# Mutating an antibody against a nucleotidyltransferase domain

The target is a polymerase beta nucleotidyltransferase domain-containing protein from the PVC group of bacteria, and the sequence used here may cover just one domain of it.

Target sequence: MKDIIEKIKTAICDLEKTNGNILVFALFLREGLFDKWDIIVAASWLDSKKMDDYKIISSEIQKVLNDSEFLQFSRIVILDQDDPVVSFLQNLKTIKNGSYQEFSGEVLSNQFGFTIKRAYLLRSQKIDKTSSN

The site spans helices, strands and loops, with exposed hydrophobic side chains set among charged ones. The binder is an antibody Fv, a pair of heavy and light variable domains.

Starting design: VH: DVQLQESGPSLVKPSQTLSLTCSVTGDSVASGSWSWIRKFPGNRLEYMGYVNFGGRTYYNPSLKSRISITRDTSKNQYYLDLNSVTTEDTATYYCANDDLAYWGQGTLVTVSA VL: DIVLTQSPATLSVTPGNSVSLSCRASQSVMNSLHWYQQKSHESPRLLIKYASELQSGIPSRFSGSGSGTDFTLSINSVETEDFGMYFCQQSFVYPVTFGGGTKLEIK

Predicted structure:
Amino acid sequence: MKDIIEKIKTAICDLEKTNGNILVFALFLREGLFDKWDIIVAASWLDSKKMDDYKIISSEIQKVLNDSEFLQFSRIVILDQDDPVVSFLQNLKTIKNGSYQEFSGEVLSNQFGFTIKRAYLLRSQKIDKTSSN
Amino acid sequence: DVQLQESGPSLVKPSQTLSLTCSVTGDSVASGSWSWIRKFPGNRLEYMGYVNFGGRTYYNPSLKSRISITRDTSKNQYYLDLNSVTTEDTATYYCANDDLAYWGQGTLVTVSA
Amino acid sequence: DIVLTQSPATLSVTPGNSVSLSCRASQSVMNSLHWYQQKSHESPRLLIKYASELQSGIPSRFSGSGSGTDFTLSINSVETEDFGMYFCQQSFVYPVTFGGGTKLEIK
């Protein structure tokens, strides 16, 4: 998993260069039949109702992962920036460039109402009201 | 709520391609991973494969040379193509999500001359 | 491929009595064993995941136990709506495989 995380950090940086800041980027291993990872992402330039926005994320992830690595992921979850999950993750830990934080599933499962076995938080930041400069 | 529904022909001739559509509502095909399963006469279930949110596929090795799973995210649909069918491919075909928690109603496909 | 062998093939029960259904794997699947119900003309419904975890919305009269190669689905006080087919399914390795099923019928 560490190697995959390093590759995904590259994709996050490229996404930010092209589109703007990412508020939250996380990998959730939620309890399911196949133990696959969900990609959790929020940014002001993402809309959970726009299908093309999912393609922006999946396209950048596919550039950094080989086919077998990419098949370990089951879905992309785009959170709108006012989603309570976004503020919860932002308050757990601030992460801007260069690192990540692992969390136990217990901390996250209680918040989200479904079982999460493990999580990695790769981006977590709040954007100033003047971020347009 | 997620709902899946299969559609396609109920009768296919041997040597032809069986083609089915799964229509998904209540979730996005572009955001998730989606499976095909079939149930033979006699109640034997066989997992056929899946397509993930990026369009990558896994196929059961027993079907690898004959199966193709594709999707159209603009229509919120994904598809099964099974080539060179025989009477042994007669089954009820189901679409389902990747963790097999939500299933379509199923569609019976008979392969007969 | 991992073969799942279910027994008995058919089980007749009077409503109100309890039953147990067996699933045996050809090799260890740890706890990656799941149970489904399928009634006539319906799609499969997930009952139990990871051997013993009751799926949301499933009545508590259903329970699962076992690990490794031997698994049991138990139904306490069978109701008339419980008749139908029951399948076990493993997700330990691809391809995913299913058992041959147990038919539960009302005596």

Binder residues carry H: for the heavy chain or L: for the light chain, and target residues have no prefix. Numbering runs sequentially along each chain and follows no antibody scheme. All structures here are predicted, and every effect on binding is computed from them rather than measured.

At the start, CDR-H1 makes backbone hydrogen bonds with S74 and I76, while CDR-H2 covers F70 and L71. CDR-H3 and the light chain gather around the loop bearing L33 and F34. Each trial mutates the best design so far, called the parent, and is compared with it.

## Trial 1: H:G54K + H:R56Y

Both mutations lie in CDR-H2. The backbone of H:G54 hydrogen-bonds to Q62. H:R56 also bonds to Q62, forms a salt bridge with D67 and rests against F70 and L71.

Due to this pair, the predicted interaction is severely undermined. The variant has no reliable pose, so its contacts are unknown. Glycine allows tight spaces and backbone shapes that lysine may not, and a rigid tyrosine ring may fit poorly, but the two effects cannot be separated.

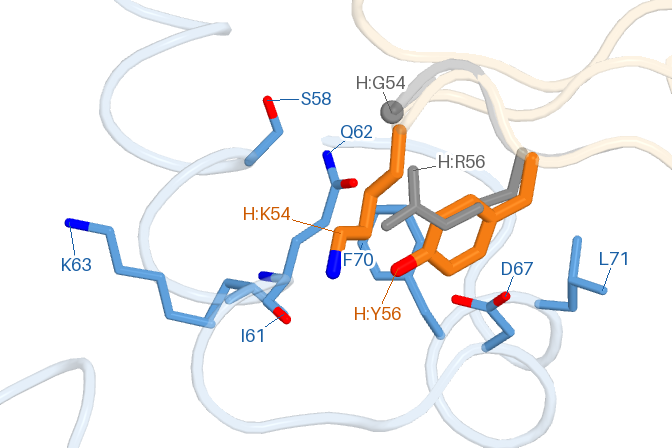
H:G54K + H:R56Y laid onto the parent's pose near Q62, D67, F70 and L71, with old side chains gray, new ones orange and target residues blue. Throughout, dashed lines are the polar contacts of just the one model drawn; the text counts only contacts that most of the models share.

## Trial 2: H:S33G

H:S33 in CDR-H1 sits against S74 and hydrogen-bonds to its backbone through both main chain and side chain.

Per the model, H:S33G probably lowers affinity sharply, and the complex can no longer be placed with confidence. Glycine removes the hydroxyl and loosens the backbone, either of which could disrupt the pairing with S74.

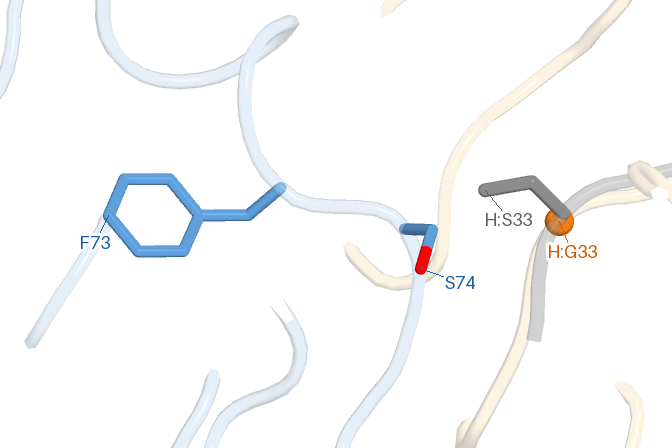
H:S33G beside F73 and S74.

## Trial 3: H:R56V + L:V96P

H:R56 reaches Q62, D67, F70 and L71, while L:V96 in CDR-L3 touches F34.

Within the binder, these changes increase predicted affinity, and the variant becomes the parent. H:V56 packs against D67, F70 and L71. L:P96 makes no consistent contact at this stage, and H-bonding between L:Y94 and K36 is lost. The arginine's salt bridge is evidently dispensable. Compact hydrophobic packing may suit this helix better, though proline could also help by stiffening CDR-L3.

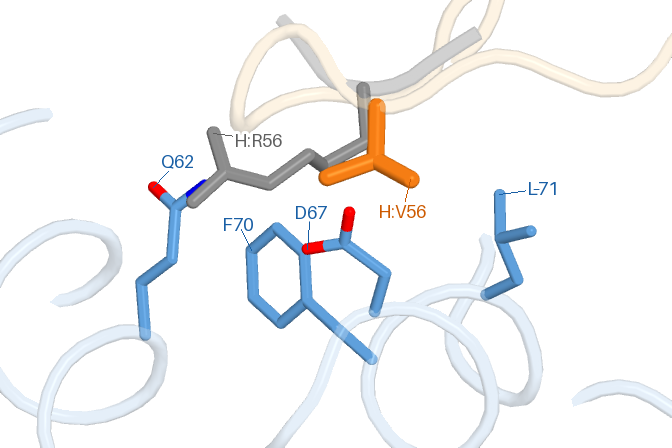
H:R56V with Q62, D67, F70 and L71.

## Trial 4: H:S31I

H:S31 in CDR-H1 touches Y54 and shares a backbone hydrogen bond with I76.

The H:S31I mutant shows enhanced binding in the model and is carried forward. Isoleucine keeps both contacts and adds M51. Its larger, nonpolar side chain probably covers the methionine and the tyrosine ring better than serine can.

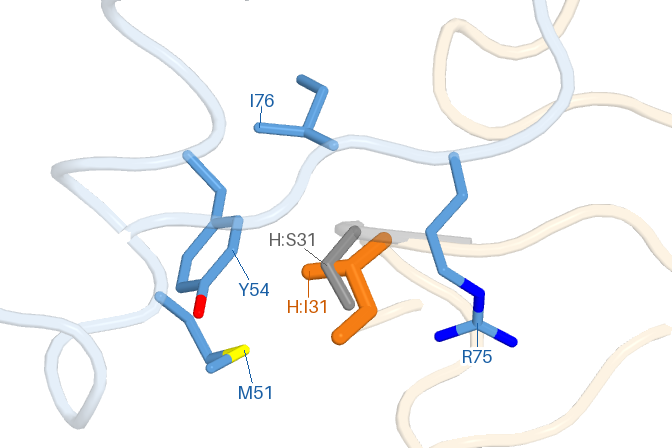
H:S31I among M51, Y54, R75 and I76.

## Trial 5: H:I31R + L:E53R

H:I31 lies against M51 and Y54. In CDR-L2, L:E53 sits close to another negative charge, E31.

Introducing the two arginines decreases predicted affinity, so the parent stays. L:R53 does form a salt bridge with E31, and H:R31 hydrogen-bonds to Y54 while keeping the I76 bond. However, H:R31 leaves M51, H:D27 loses its salt bridge with R75, and H:D99 no longer touches G32 or L33. These losses may outweigh the new polar contacts.

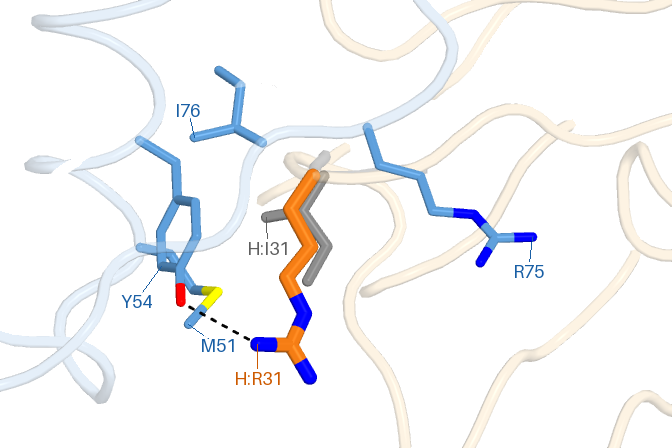
H:I31R with M51, Y54, R75 and I76.

## Trial 6: H:G32E + L:Y94F

H:G32 in CDR-H1 only grazes S74 and R75. L:Y94 in CDR-L3 leans on F34 and K36.

Due to these mutations, the modelled interaction is badly weakened, and no trustworthy pose emerges. Glutamate may be too large between two residues that pair with the target's backbone. Removing the tyrosine hydroxyl looks milder, but it is not tested alone.

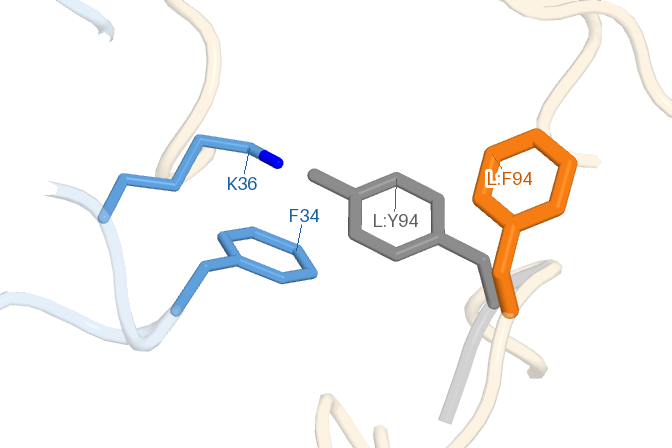
L:Y94F laid onto the parent's pose beside F34 and K36.

## Trial 7: L:S32K

L:S32 in CDR-L1 has no lasting contact with the target.

Per the model, L:S32K probably boosts affinity, and it joins the parent. The lysine forms a salt bridge with D35. Its length and positive charge apparently let it engage an acidic residue beyond serine's reach.

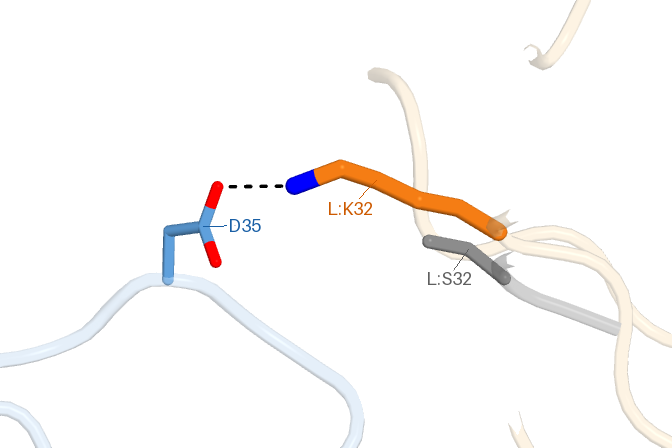
L:S32K and D35.

## Trial 8: H:N52Y + L:Y50I

H:N52 in CDR-H2 hydrogen-bonds to the F70 backbone and touches F70 and L71. L:Y50 in CDR-L2 contacts G32, L33 and K117, with hydrogen bonds to K117 and the G32 backbone.

Within the binder, this double change greatly decreases predicted affinity and leaves the pose uncertain. Isoleucine cannot make the tyrosine's hydrogen bonds, and a ring at H:52 may crowd the helix. Either could account for the drop.

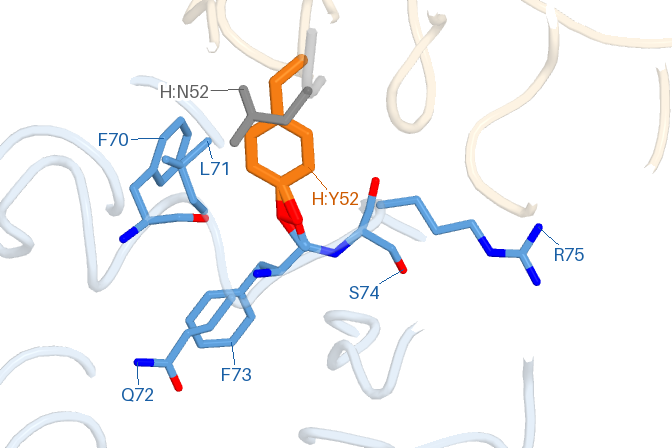
H:N52Y near the target stretch from F70 to R75.

## Trial 9: H:I31T + H:D99S

In this parent, H:I31 contacts Y54 and R75 and bonds to I76. H:D99 in CDR-H3 lies against G32 and L33 and hydrogen-bonds to the L33 backbone.

The double mutant's computed binding is strongly diminished. H:T31 touches M51 and Y54 and keeps the I76 bond, but H:S99 hardly reaches L33. Framework residues L:L46 and L:K49 lose contact with L33 too. The pattern suggests a loosened hold on that loop, although this trial alone cannot assign blame.

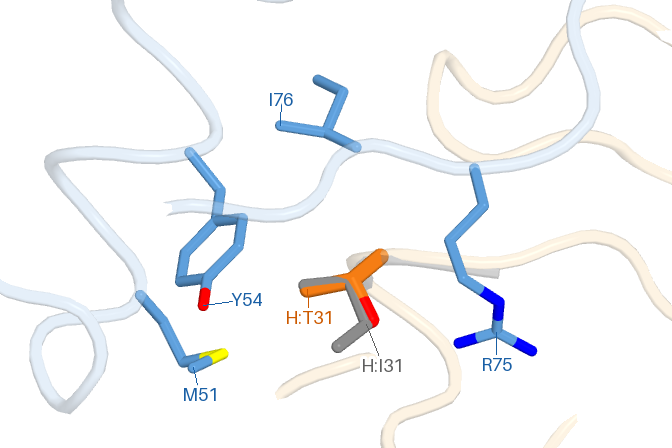
H:I31T near M51, Y54, R75 and I76.

## Trial 10: H:T57F

H:T57 in CDR-H2 just brushes L71.

Introducing H:T57F leaves predicted affinity about the same, and the parent keeps threonine. Phenylalanine makes only the same marginal contact, probably because this side chain is not aimed at the target.

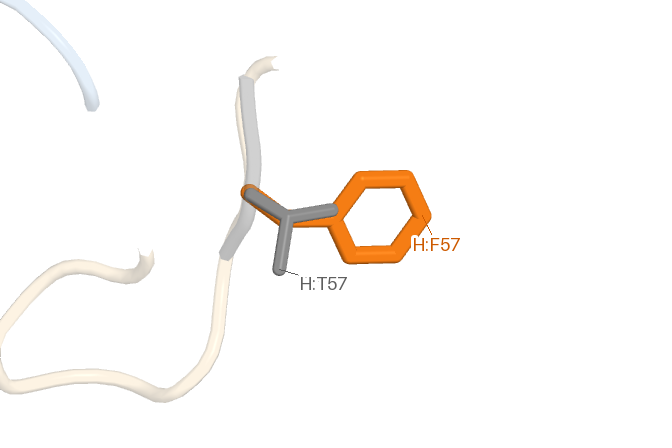
H:T57F, with no target residue near enough to draw.

## Trial 11: H:Y58L + L:S91D

H:Y58 in CDR-H2 skims L71. L:S91 in CDR-L3 nestles against L33 and F34 and hydrogen-bonds to the L33 backbone.

Due to this pair, the expected interaction is heavily undermined. H:L58 now packs against L71, but L:D91 loses both the hydrogen bond and F34. H:N52 and H:D99 also lose their bonds to the F70 and L33 backbones, respectively. Placing a charge against hydrophobic side chains is a plausible cause, though H:Y58L may contribute.

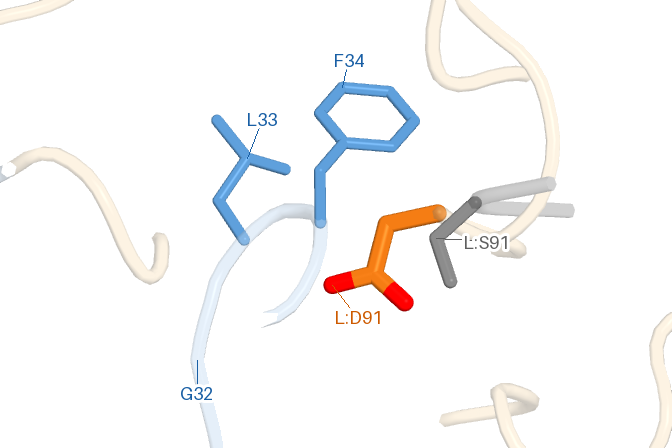
L:S91D beside G32, L33 and F34.

## Trial 12: H:S28H + H:G32A

Both CDR-H1 residues make only glancing contacts in the parent: H:S28 with M51, and H:G32 with S74 and R75.

Per the model, the pair probably raises affinity, and both mutations are kept. H:H28 settles against M51, while H:A32 remains marginal. Framework residue H:T73 gains packing and a hydrogen bond with K55, although L:K32 now lies near the like-charged K117. Histidine may cover M51 more fully, and alanine may steady the loop without glutamate's bulk or charge. Neither is tested separately.

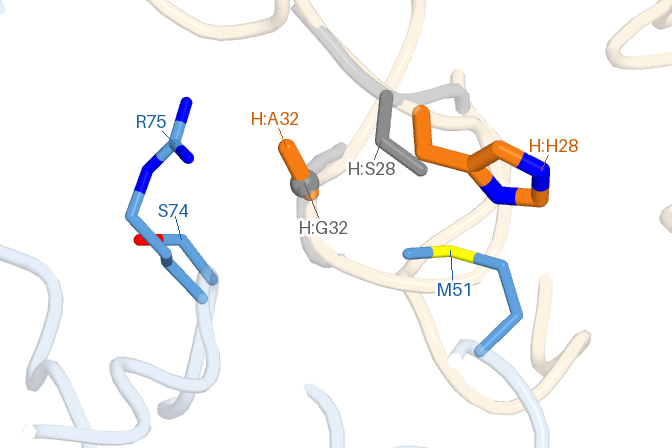
H:S28H + H:G32A with M51, S74 and R75.

## Trial 13: L:Q55H + L:F92I

Neither L:Q55 in CDR-L2 nor L:F92 in CDR-L3 consistently touches the target.

The mutant's predicted binding is roughly preserved, and the parent stays. The new residues also remain out of contact, which likely explains why little changes, even though H:D99 loses a bond to the F34 backbone.

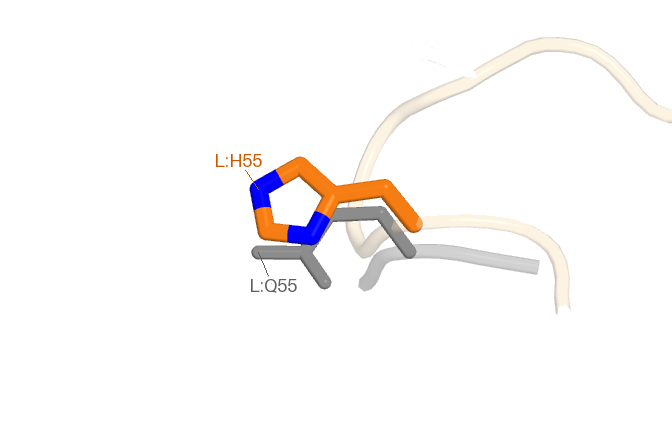
L:Q55H, with no target residue within drawing range.

## Trial 14: H:I31T

H:I31 now contacts M51, Y54 and R75, alongside its backbone bond to I76.

Introducing H:I31T alone leaves modelled affinity essentially unchanged, and isoleucine is retained. Threonine keeps M51, Y54 and the I76 bond, though a few contacts elsewhere slip. Branched like isoleucine, it seems to supply enough packing. This points to H:D99S as the main problem in trial 9, with the caveat that the parents differ.

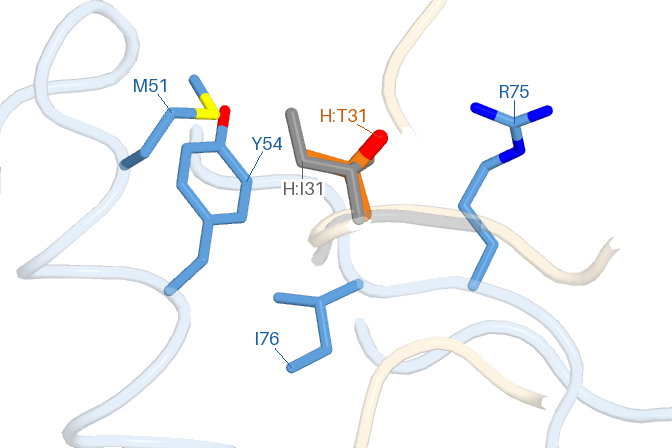
H:I31T alongside M51, Y54, R75 and I76.

## Trial 15: H:A101V

H:A101 in CDR-H3 makes no stable contact with the target.

With H:A101V, the predicted interaction is largely undisturbed, and the mutation is not kept. Valine does not engage the target either, so its extra carbons probably have nothing there to cover.

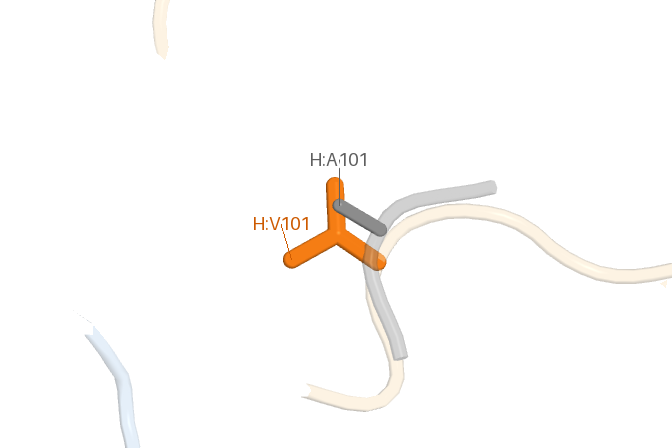
H:A101V, with no target residue close enough to show.

## The final design

The best design comes from trial 12 and carries H:S28H + H:S31I + H:G32A + H:R56V + L:S32K + L:V96P. Its interface is modelled with confidence, and its predicted binding is far better than the starting design's.

Final sequence: VH: DVQLQESGPSLVKPSQTLSLTCSVTGDHVAIASWSWIRKFPGNRLEYMGYVNFGGVTYYNPSLKSRISITRDTSKNQYYLDLNSVTTEDTATYYCANDDLAYWGQGTLVTVSA VL: DIVLTQSPATLSVTPGNSVSLSCRASQSVMNKLHWYQQKSHESPRLLIKYASELQSGIPSRFSGSGSGTDFTLSINSVETEDFGMYFCQQSFVYPPTFGGGTKLEIK

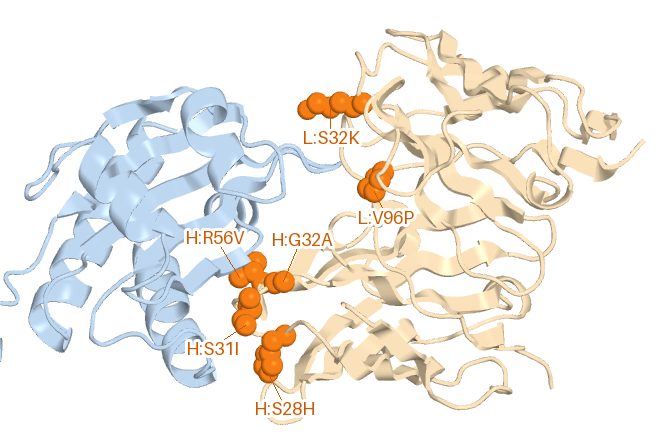
The final complex, with the target pale blue, the binder pale orange and side chains that differ from the start as orange spheres.

## What this target wants from a binder

The predictions favor a CDR-H1 that pairs with the backbone of S74 and I76, with serine at H:33 and a small residue at H:32. Over M51 and Y54, they favor a branched side chain at H:31, either isoleucine or threonine, with histidine at H:28 adding contact.

Around F70 and L71, the favored design has a hydrogen-bonding asparagine at H:52, glycine at H:54 and a compact valine at H:56. H:F53 packs broadly into this part of the site and H:D27 pairs with R75, though neither is tested by mutation.

At the L33 and F34 loop, the predictions favor keeping the backbone hydrogen bonds from H:D99, L:Y50 and L:S91, while H:L100, L:Y94 and, in the final model, L:P96 surround F34. Opposite charges flank this patch: L:K32 meets D35, and H:D98 and H:D99 meet R30.

The predictions disfavor removing side chains that bond to the target's backbone. Paired mutations also suggest avoiding bulk or charge at snug positions, and avoiding new salt bridges that come at the cost of existing contacts. Substitutions that leave a residue out of the target's reach are expected to offer little.